The starting design was an antibody Fv modelled against a glyoxalase family protein from Cereibacter. Residues are numbered sequentially along each chain, not by an antibody convention.

Target: MIDQCSLHVTDLERSRCFYDAALGRLGIPTGRAARSGVHWVGDGVEAFSINEIRSGRNARQVREAHLAFVARSRPAVDAFHAAALRAGGRNDREPGLRPEYHPNYYAALVLDPDGHRIEAVCHTPD

Starting design: VH: EVQLQESGPGLVKPGGSLSLSCAASGFTFSNAWMSWVRQTPERGLEWVAYILYDPDLSYAPSTVKGRFTVSRDNAKNTLYLQMNSLTSEDTAVYYCAARRRYQSIPFAYWGQGTLVTVSS VL: DIQMTQSPASLSASVGDRVTITCRASENIRNNLAWYQQKPGKSPKLLVYNAKTLLEGVPSRFSGSGSGTDFSLTISSLQPEDFATYYCQHYYSMPWTFGSGTKLEIK

Co-folded model of the target and the binder:
């Protein structure tokens, strides 16, 4: 359904370190540098990337996005959250069940260095 | 029915080392985040370490980084704090605390605390 | 590091009084704030998390309010068992830090 998603960030190396730490806990390999960004591979596809907006207009107006990544287990959601906070992220919602969505929705939410809301979610019981 | 019990009080000279333990029962220890918090009358409460159920995910703030190491043994339901290069500023009551995985509730379970005294 | 400033440092009150304790964060922490109660010789007890959510089993006379940088804990009708020290704590970013406490004493 979605082929690619890209986020704008204000400091590429800072955000690369954050996403390597957080997404690594979801089984996603270290991001690969490209011409103007960093790309991560999920299920054999480079489906997620970040691109820097450094100077000029709109740098301070990076708009908050909300992106959720699939986690294969509830422990992976927990590890994602812990790794994200250690890498300079901020807490949005601690790991736990979200029964308002469905009984097995288990998720954590963090803010990346630019304020993007990044979620990891597991839909199956352990 | 959750119970956390820190090791007994310790007295150590400056420059010395001490290892604390915290025995846990009444919950699935391998599913819990664990932490150490210390308290003095002058400085109040301070987080000094936390560790996820995976021992490789741990954190210590800059005040104790490099001197304090948190670890856990999930088979023994025990949390540890290794404290090295101690000074009088490390004199405090040390608590262990727990947060269980399936609840979006911060650290709600605390031990009774154990006094560590660092003095000549 | 985010600094948590509590006020007042101490407060004298009578049973039945309404009391309010405040906590200010040095930067926006959204709703990532907890309140703890501690009696002498005892460990801290969690009362409120996410700024406003009462932990199950905590009496309804306790309430939390605020978001962003300014937060309050209110006890609507003070009981003898409520004389204690109260701490706020944020969990927005590492490291987690506590306020310096508010000691609530009997008048």
């Amino acid at each position: 359904m979605i082929d690619q998603c890209s986020l704008h960030v204000t400091d590429l190396e800072r955000s690369r370190c954050f996403y390597d730490a957080a997404l690594g806990r979801l089984g996603i390999p270290t991001g690969r540098a490209a011409r103007s960004g960093v790309h991560w591979v999920g299920d054999g596809v480079e489906a997620f990337s970040i691109n820097e907006i450094r100077s000029g207009r709109n740098a301070r107006q990076v708009r908050e996005a909300h992106l959720a990544f699939v986690a294969r287990s509830r422990p992976a959601v927990d590890a994602f959250h812990a790794a994200a906070l250690r890498a300079g992220g901020r807490n949005d919602r601690e790991p736990g069940l979200r029964p308002e969505y469905h009984p097995n929705y288990y998720a954590a939410l963090v803010l990346d260095p630019d304020g993007h809301r990044i979620e990891a979610v597991c839909h199956t019981p352990d | 029915e959750v119970q956390l019990q820190e090791s007994g009080p310790g007295l150590v000279k400056p420059g010395g080392s001490l290892s604390l333990s915290c025995a846990a029962s009444g919950f699935t220890f391998s599913n819990a985040w664990m932490s150490w918090v210390r308290q003095t009358p002058e400085r109040g409460l301070e987080w000094v370490a936390y560790i996820l159920y995976d021992p490789d995910l741990s954190y210590a703030p800059s005040t104790v980084k490099g001197r304090f190491t948190v670890s856990r043994d999930n088979a023994k339901n025990t949390l540890y704090l290794q404290m090295n290069s101690l000074t009088s500023e490390d004199t405090a009551v040390y608590y262990c605390a727990a947060r269980r995985r399936y609840q979006s509730i911060p650290f709600a379970y605390w031990g009774q605390g154990t006094l560590v005294t660092v003095s000549s | 590091d985010i600094q948590m400033t509590q006020s007042p440092a101490s407060l004298s009150a009578s049973v039945g009084d309404r009391v309010t304790i405040t906590c200010r964060a040095s930067e926006n922490i959204r709703n990532n704030l907890a309140w703890y109660q501690q009696k002498p010789g005892k460990s801290p007890k969690l009362l409120v998390y996410n700024a406003k959510t009462l932990l199950e089993g905590v009496p309804s006379r306790f309430s939390g309010s605020g978001s962003g940088t300014d937060f309050s804990l209110t006890i609507s009708s003070l009981q003898p068992e409520d004389f204690a020290t109260y701490y706020c704590q944020h969990y927005y970013s590492m490291p987690w830090t506590f306020g310096s406490g508010t000691k609530l004493e009997i008048k």

The heavy chain lay along a target helix, with heavy W33, L52, Y53, L57 and Y59 covering the stretch from target P75 to R86. Heavy R99 and R101 formed salt bridges with target E94 and D126. The light chain met the neighboring strands, where light R30, N32 and Y92 engaged target R90, N91, D92 and L111.

All structures and outcomes here were computed, so experiments might show different effects on binding. Each round made replacements in the best design so far, called the parent.

## Round 1: heavy 52 and 57

Heavy L52→F and L57→F enlarged two CDR-H2 leucines. The first had rested on target D78 and A79, the second on target R25 and A79.

The pair was expected to reduce affinity sharply, and the parent stayed. The variant could not be placed reliably on the target. Two rigid rings may have been too bulky for a close approach to the helix.

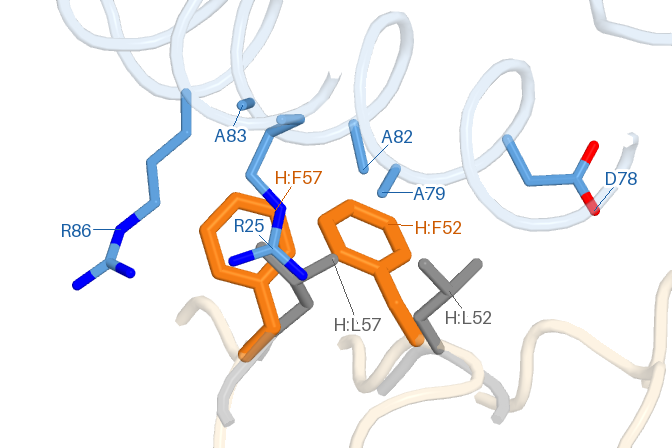
Heavy L52→F and L57→F near target R25, D78 and A79, with old side chains gray, new ones orange and target residues blue. Dashes in these pictures mark polar contacts in a single prediction; only those that persist from model to model count as bonds in the text.

## Round 2: heavy 52 and 58

Heavy L52→F, at the contact with target D78 and A79, now came with heavy S58→T, where serine had only grazed target R86.

These replacements were also expected to reduce affinity. Heavy F52 lay against target A82 instead, while heavy T58 remained marginal. The ring probably fitted the leucine's place poorly, although threonine may have contributed.

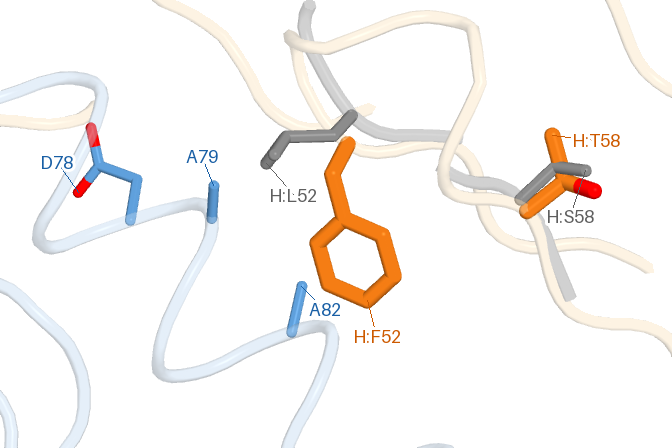
Heavy L52→F and S58→T with target D78, A79 and A82.

## Round 3: light 32 and 91

Light N32→G removed an amide that had hydrogen-bonded to both the backbone and side chain of target N91. Light Y91→K replaced a ring lying against target E94.

Reduced affinity was expected, so neither was kept. Light K91 formed a salt bridge with target E94, but light G32 made no lasting contact. The new charge pair may not have repaid the lost hydrogen bonds.

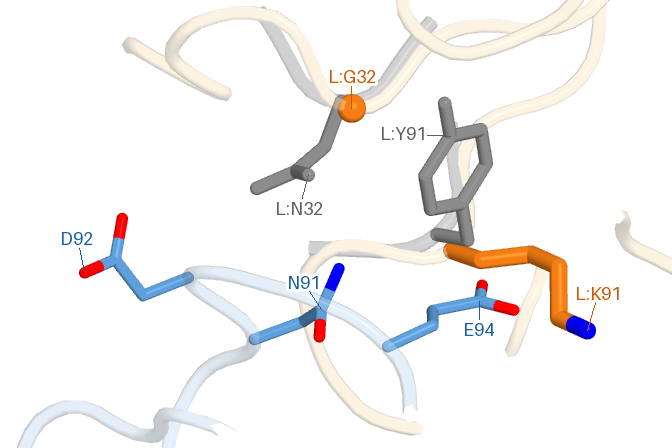
Light N32→G and Y91→K with target N91, D92 and E94.

## Round 4: light 94

Light M94→L changed a CDR-L3 residue that had leaned on target L85.

This replacement was expected to enhance affinity, and the variant became the parent. Light L94 touched both target L85 and R86, and heavy L52 picked up target A82. Branched and less flexible than methionine, leucine probably fitted the end of the helix more snugly.

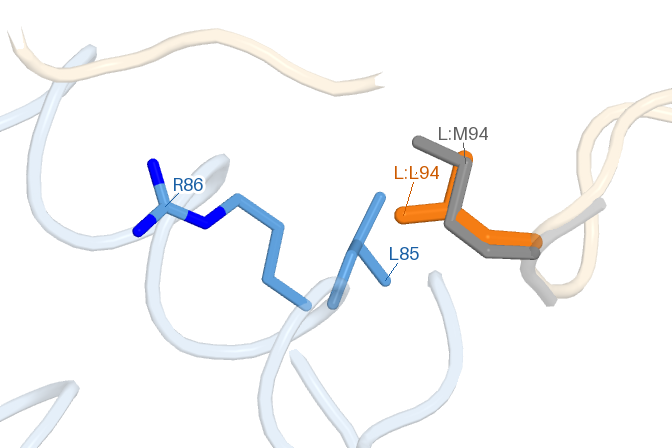
Light M94→L with target L85 and R86.

## Round 5: heavy 52 and light 92

Heavy L52→S shortened a side chain then touching target D78 and A82. Light Y92→V replaced a ring that covered target R90 and L111 while its backbone bonded to target N91.

The variant was set aside, as it was expected to reduce affinity. Heavy S52 hardly reached target A82, and light V92 kept target R90 and N91 but lost L111. Either loss of nonpolar contact could explain the result.

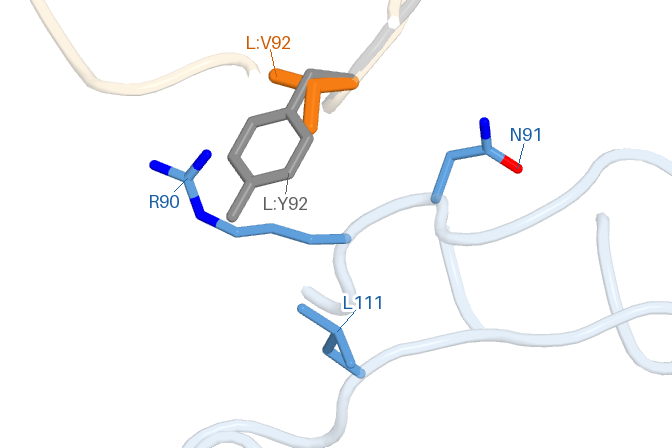
Light Y92→V with target R90, N91 and L111.

## Round 6: heavy 50 and light 93

Heavy Y50→K altered a residue that had skimmed target A82 and R86. Light S93→T added a methyl group to one touching target R90.

Affinity was expected to stay about the same, and the parent stood. Heavy K50 made no persistent contact, while light T93 still met target R90. The tyrosine had apparently contributed little, and threonine seemed an adequate substitute for serine.

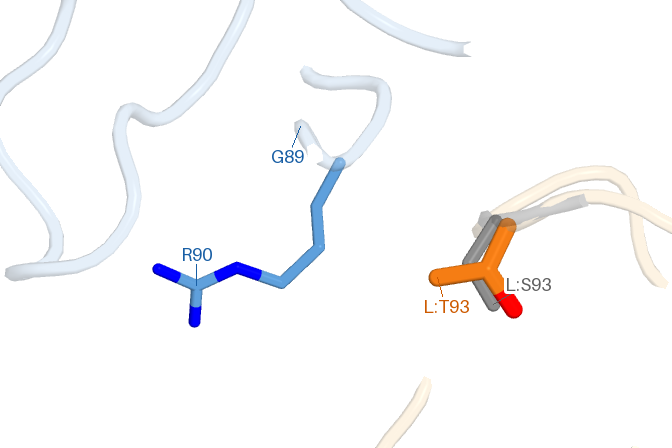
Light S93→T with target G89 and R90.

## Round 7: heavy 58 and 59

Heavy S58→T was paired with heavy Y59→R. In this parent, the serine's backbone hydrogen-bonded to target R86, which the tyrosine only brushed.

Together they were expected to reduce affinity and were dropped. Heavy T58 kept the backbone bond, but heavy R59 found no stable partner. A positive charge near target R86 may have been unfavorable, though threonine's part was not isolated.

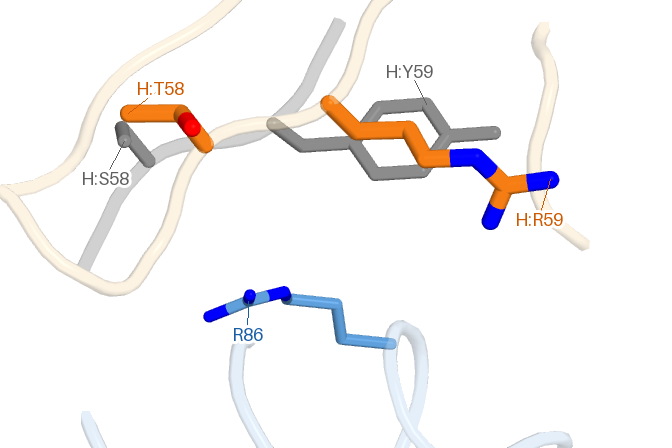
Heavy S58→T and Y59→R with target R86.

## Round 8: light 92 and 94

Light Y92→M replaced the ring on target R90 and L111, and light L94→N put a polar amide where leucine had met target L85 and R86.

A large reduction in affinity was expected, leaving the parent in place. No dependable pose emerged. Disturbing two nonpolar contacts at once may have deprived CDR-L3 of its footing.

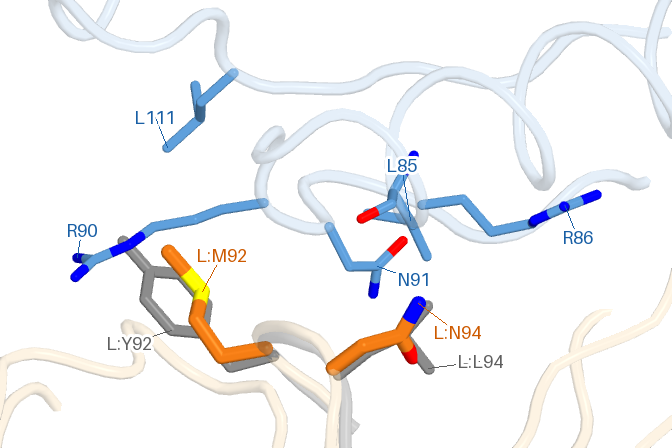
Light Y92→M and L94→N with target L85, R86, R90, N91 and L111.

## Round 9: heavy 56 and light 92

Heavy D56→F removed an acid in faint contact with target R25 and R86. Light Y92→H put a smaller ring at the contact with target R90, N91 and L111.

This combination was expected to reduce affinity and went no further. Heavy F56 gained a backbone hydrogen bond to target R86, but light H92, like valine, missed target L111. That gap was a plausible cause, as was losing an acid near two arginines.

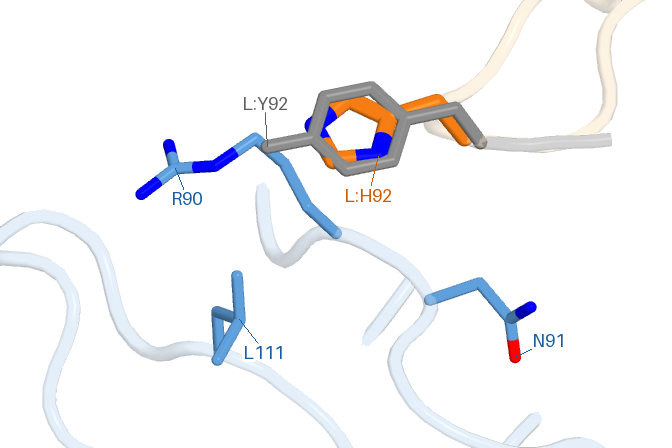
Light Y92→H with target R90, N91 and L111.

## Round 10: light 30 and 93

Light R30→Y replaced an arginine that paired with target D92 and touched L111, while lying close to the like charge of target R117. Light S93→D put an acid where serine had met target R90.

The pair was expected to reduce affinity severely and was discarded. Without a trustworthy pose, contacts could not explain the result or divide it between the replacements.

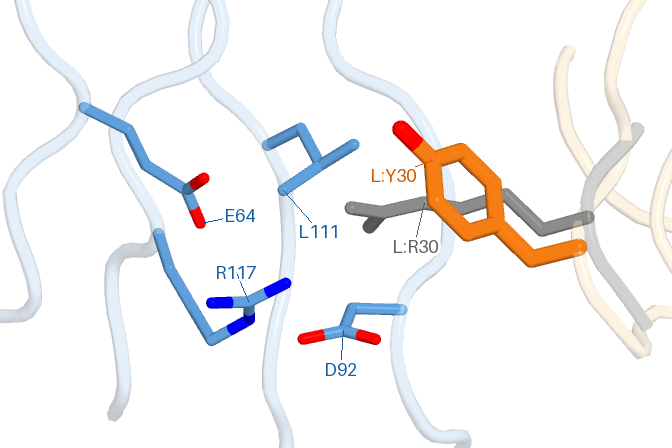
Light R30→Y with target E64, D92, L111 and R117.

## Round 11: heavy 58 and light 31

Heavy S58→N changed the residue whose backbone bonded to target R86. Light N31→D charged a position that had no regular target contact.

Enhanced affinity was expected, and both passed into the new parent. Heavy N58 kept the backbone bond, light D31 formed a salt bridge with target R93, and heavy D54 paired with target R25. The added charge pairing was a likely benefit, though neither replacement was tested alone.

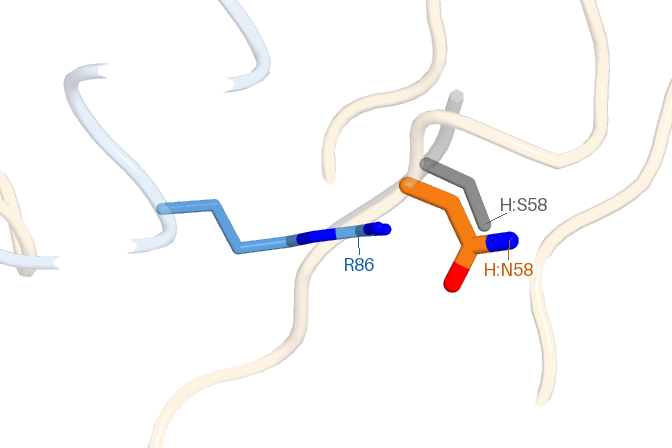
Heavy S58→N with target R86.

## Round 12: heavy 55 and light 91

Heavy P55→D replaced a proline that stood clear of the target, and light Y91→R replaced the ring against target E94.

The two were expected to enhance affinity further and were carried forward. Light R91 formed a salt bridge with target E94. Heavy D55 stayed out of contact, but neighboring heavy D56 paired with target R25, perhaps because the loop had loosened. Either bridge could have helped. Lysine had made the same bridge to target E94 in round 3, but there light N32 had been removed.

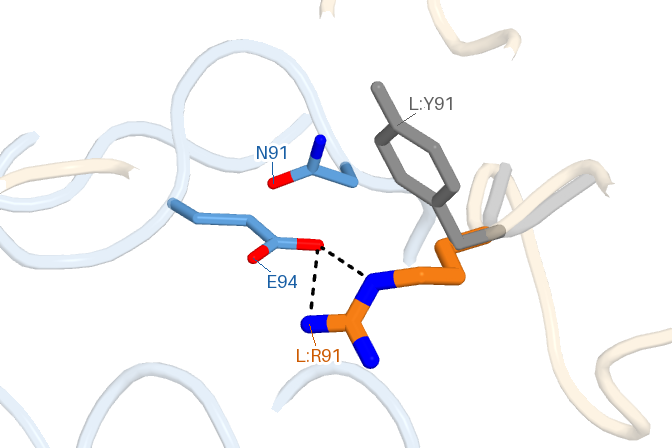
Light Y91→R with target N91 and E94.

## Round 13: light 30

Light R30→V removed the arginine that bridged to target D92, touched L111 and sat near R117.

Little change in affinity was expected, so the parent was retained. Light V30 had no sustained contact with the target. Relief of repulsion from target R117 may have offset the lost salt bridge. Losing the arginine was therefore unlikely to explain round 10 by itself.

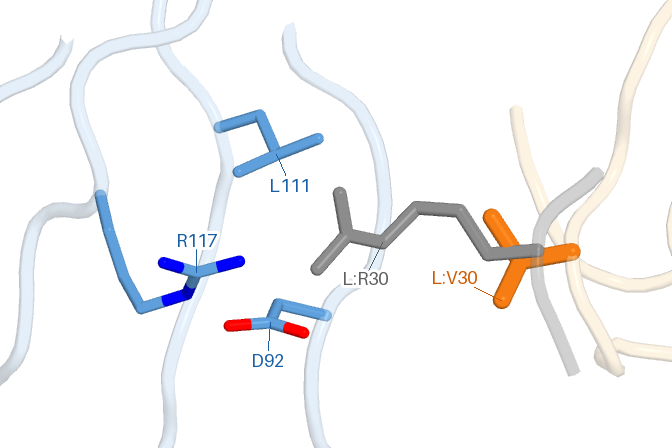
Light R30→V with target D92, L111 and R117.

## Round 14: light 92

Light Y92→E put an acid in place of the ring spanning target R90 and L111.

On its own, this was expected to reduce affinity, and tyrosine stayed. Light E92 gained a salt bridge with target R90 and kept the backbone bond to target N91, but lost L111. Light R30 also came near the like charge of target R90. The aromatic contact was apparently worth more than the charge pair.

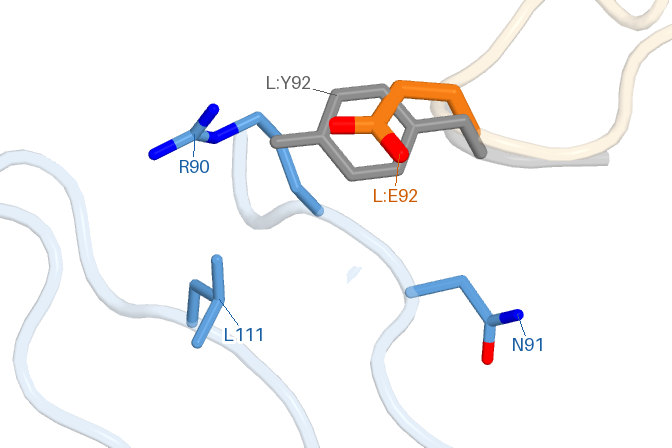
Light Y92→E with target R90, N91 and L111.

## Round 15: heavy 50 and light 92

Heavy Y50→L changed the residue at the fringe of target A82 and R86. Light Y92→D placed a shorter acid at the contact with target R90, N91 and L111.

Here too the replacements were expected to reduce affinity. Light D92 bridged to target R90 but missed L111, as glutamate had. Heavy L50 made no steady contact, and several heavy-chain contacts with the helix's alanines disappeared, so both replacements may have mattered.

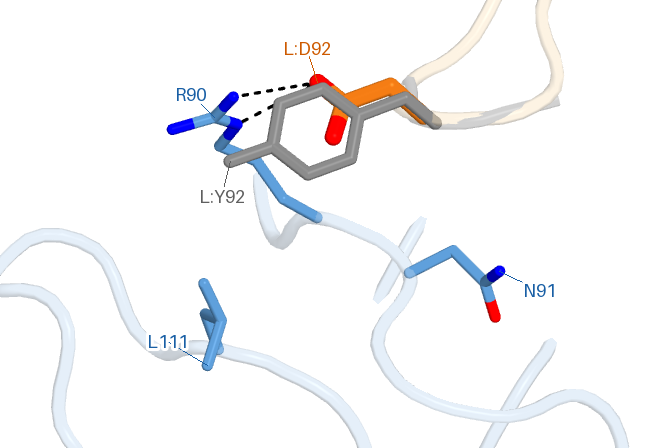
Light Y92→D with target R90, N91 and L111.

## The resulting design

The best design was the parent from round 12, carrying heavy P55→D and S58→N with light N31→D, Y91→R and M94→L. It had a confidently modelled interface and was expected to enhance affinity greatly over the start.

Final design: VH: EVQLQESGPGLVKPGGSLSLSCAASGFTFSNAWMSWVRQTPERGLEWVAYILYDDDLNYAPSTVKGRFTVSRDNAKNTLYLQMNSLTSEDTAVYYCAARRRYQSIPFAYWGQGTLVTVSS VL: DIQMTQSPASLSASVGDRVTITCRASENIRDNLAWYQQKPGKSPKLLVYNAKTLLEGVPSRFSGSGSGTDFSLTISSLQPEDFATYYCQHRYSLPWTFGSGTKLEIK

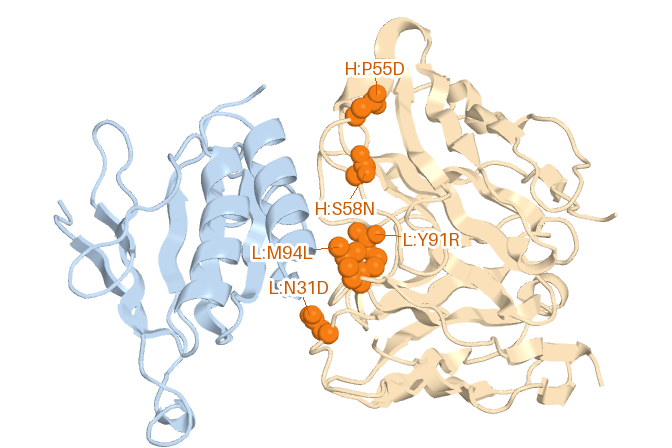
The whole final complex, with the target pale blue, the binder pale orange and side chains that differ from the start as orange spheres.

## What the target wants

The predictions favored leucines at heavy 52 and 57 against the alanine-rich helix, and at light 94 against target L85 and R86. They favored tyrosine at light 92, the only residue there seen to span both target R90 and L111, and probably asparagine at light 32 to bond with target N91.

Around these contacts, the predictions favored complementary charge: arginines at heavy 99 and light 91 for target E94, arginine at heavy 101 for target D126, and CDR-H2 acids near target R25. Support for individual charges was indirect, and light R30 appeared dispensable.

The clearest thing to avoid was trading the light 92 ring for a salt bridge. Paired replacements also argued against phenylalanine or serine at heavy 52, arginine at heavy 59 and a polar residue at light 94.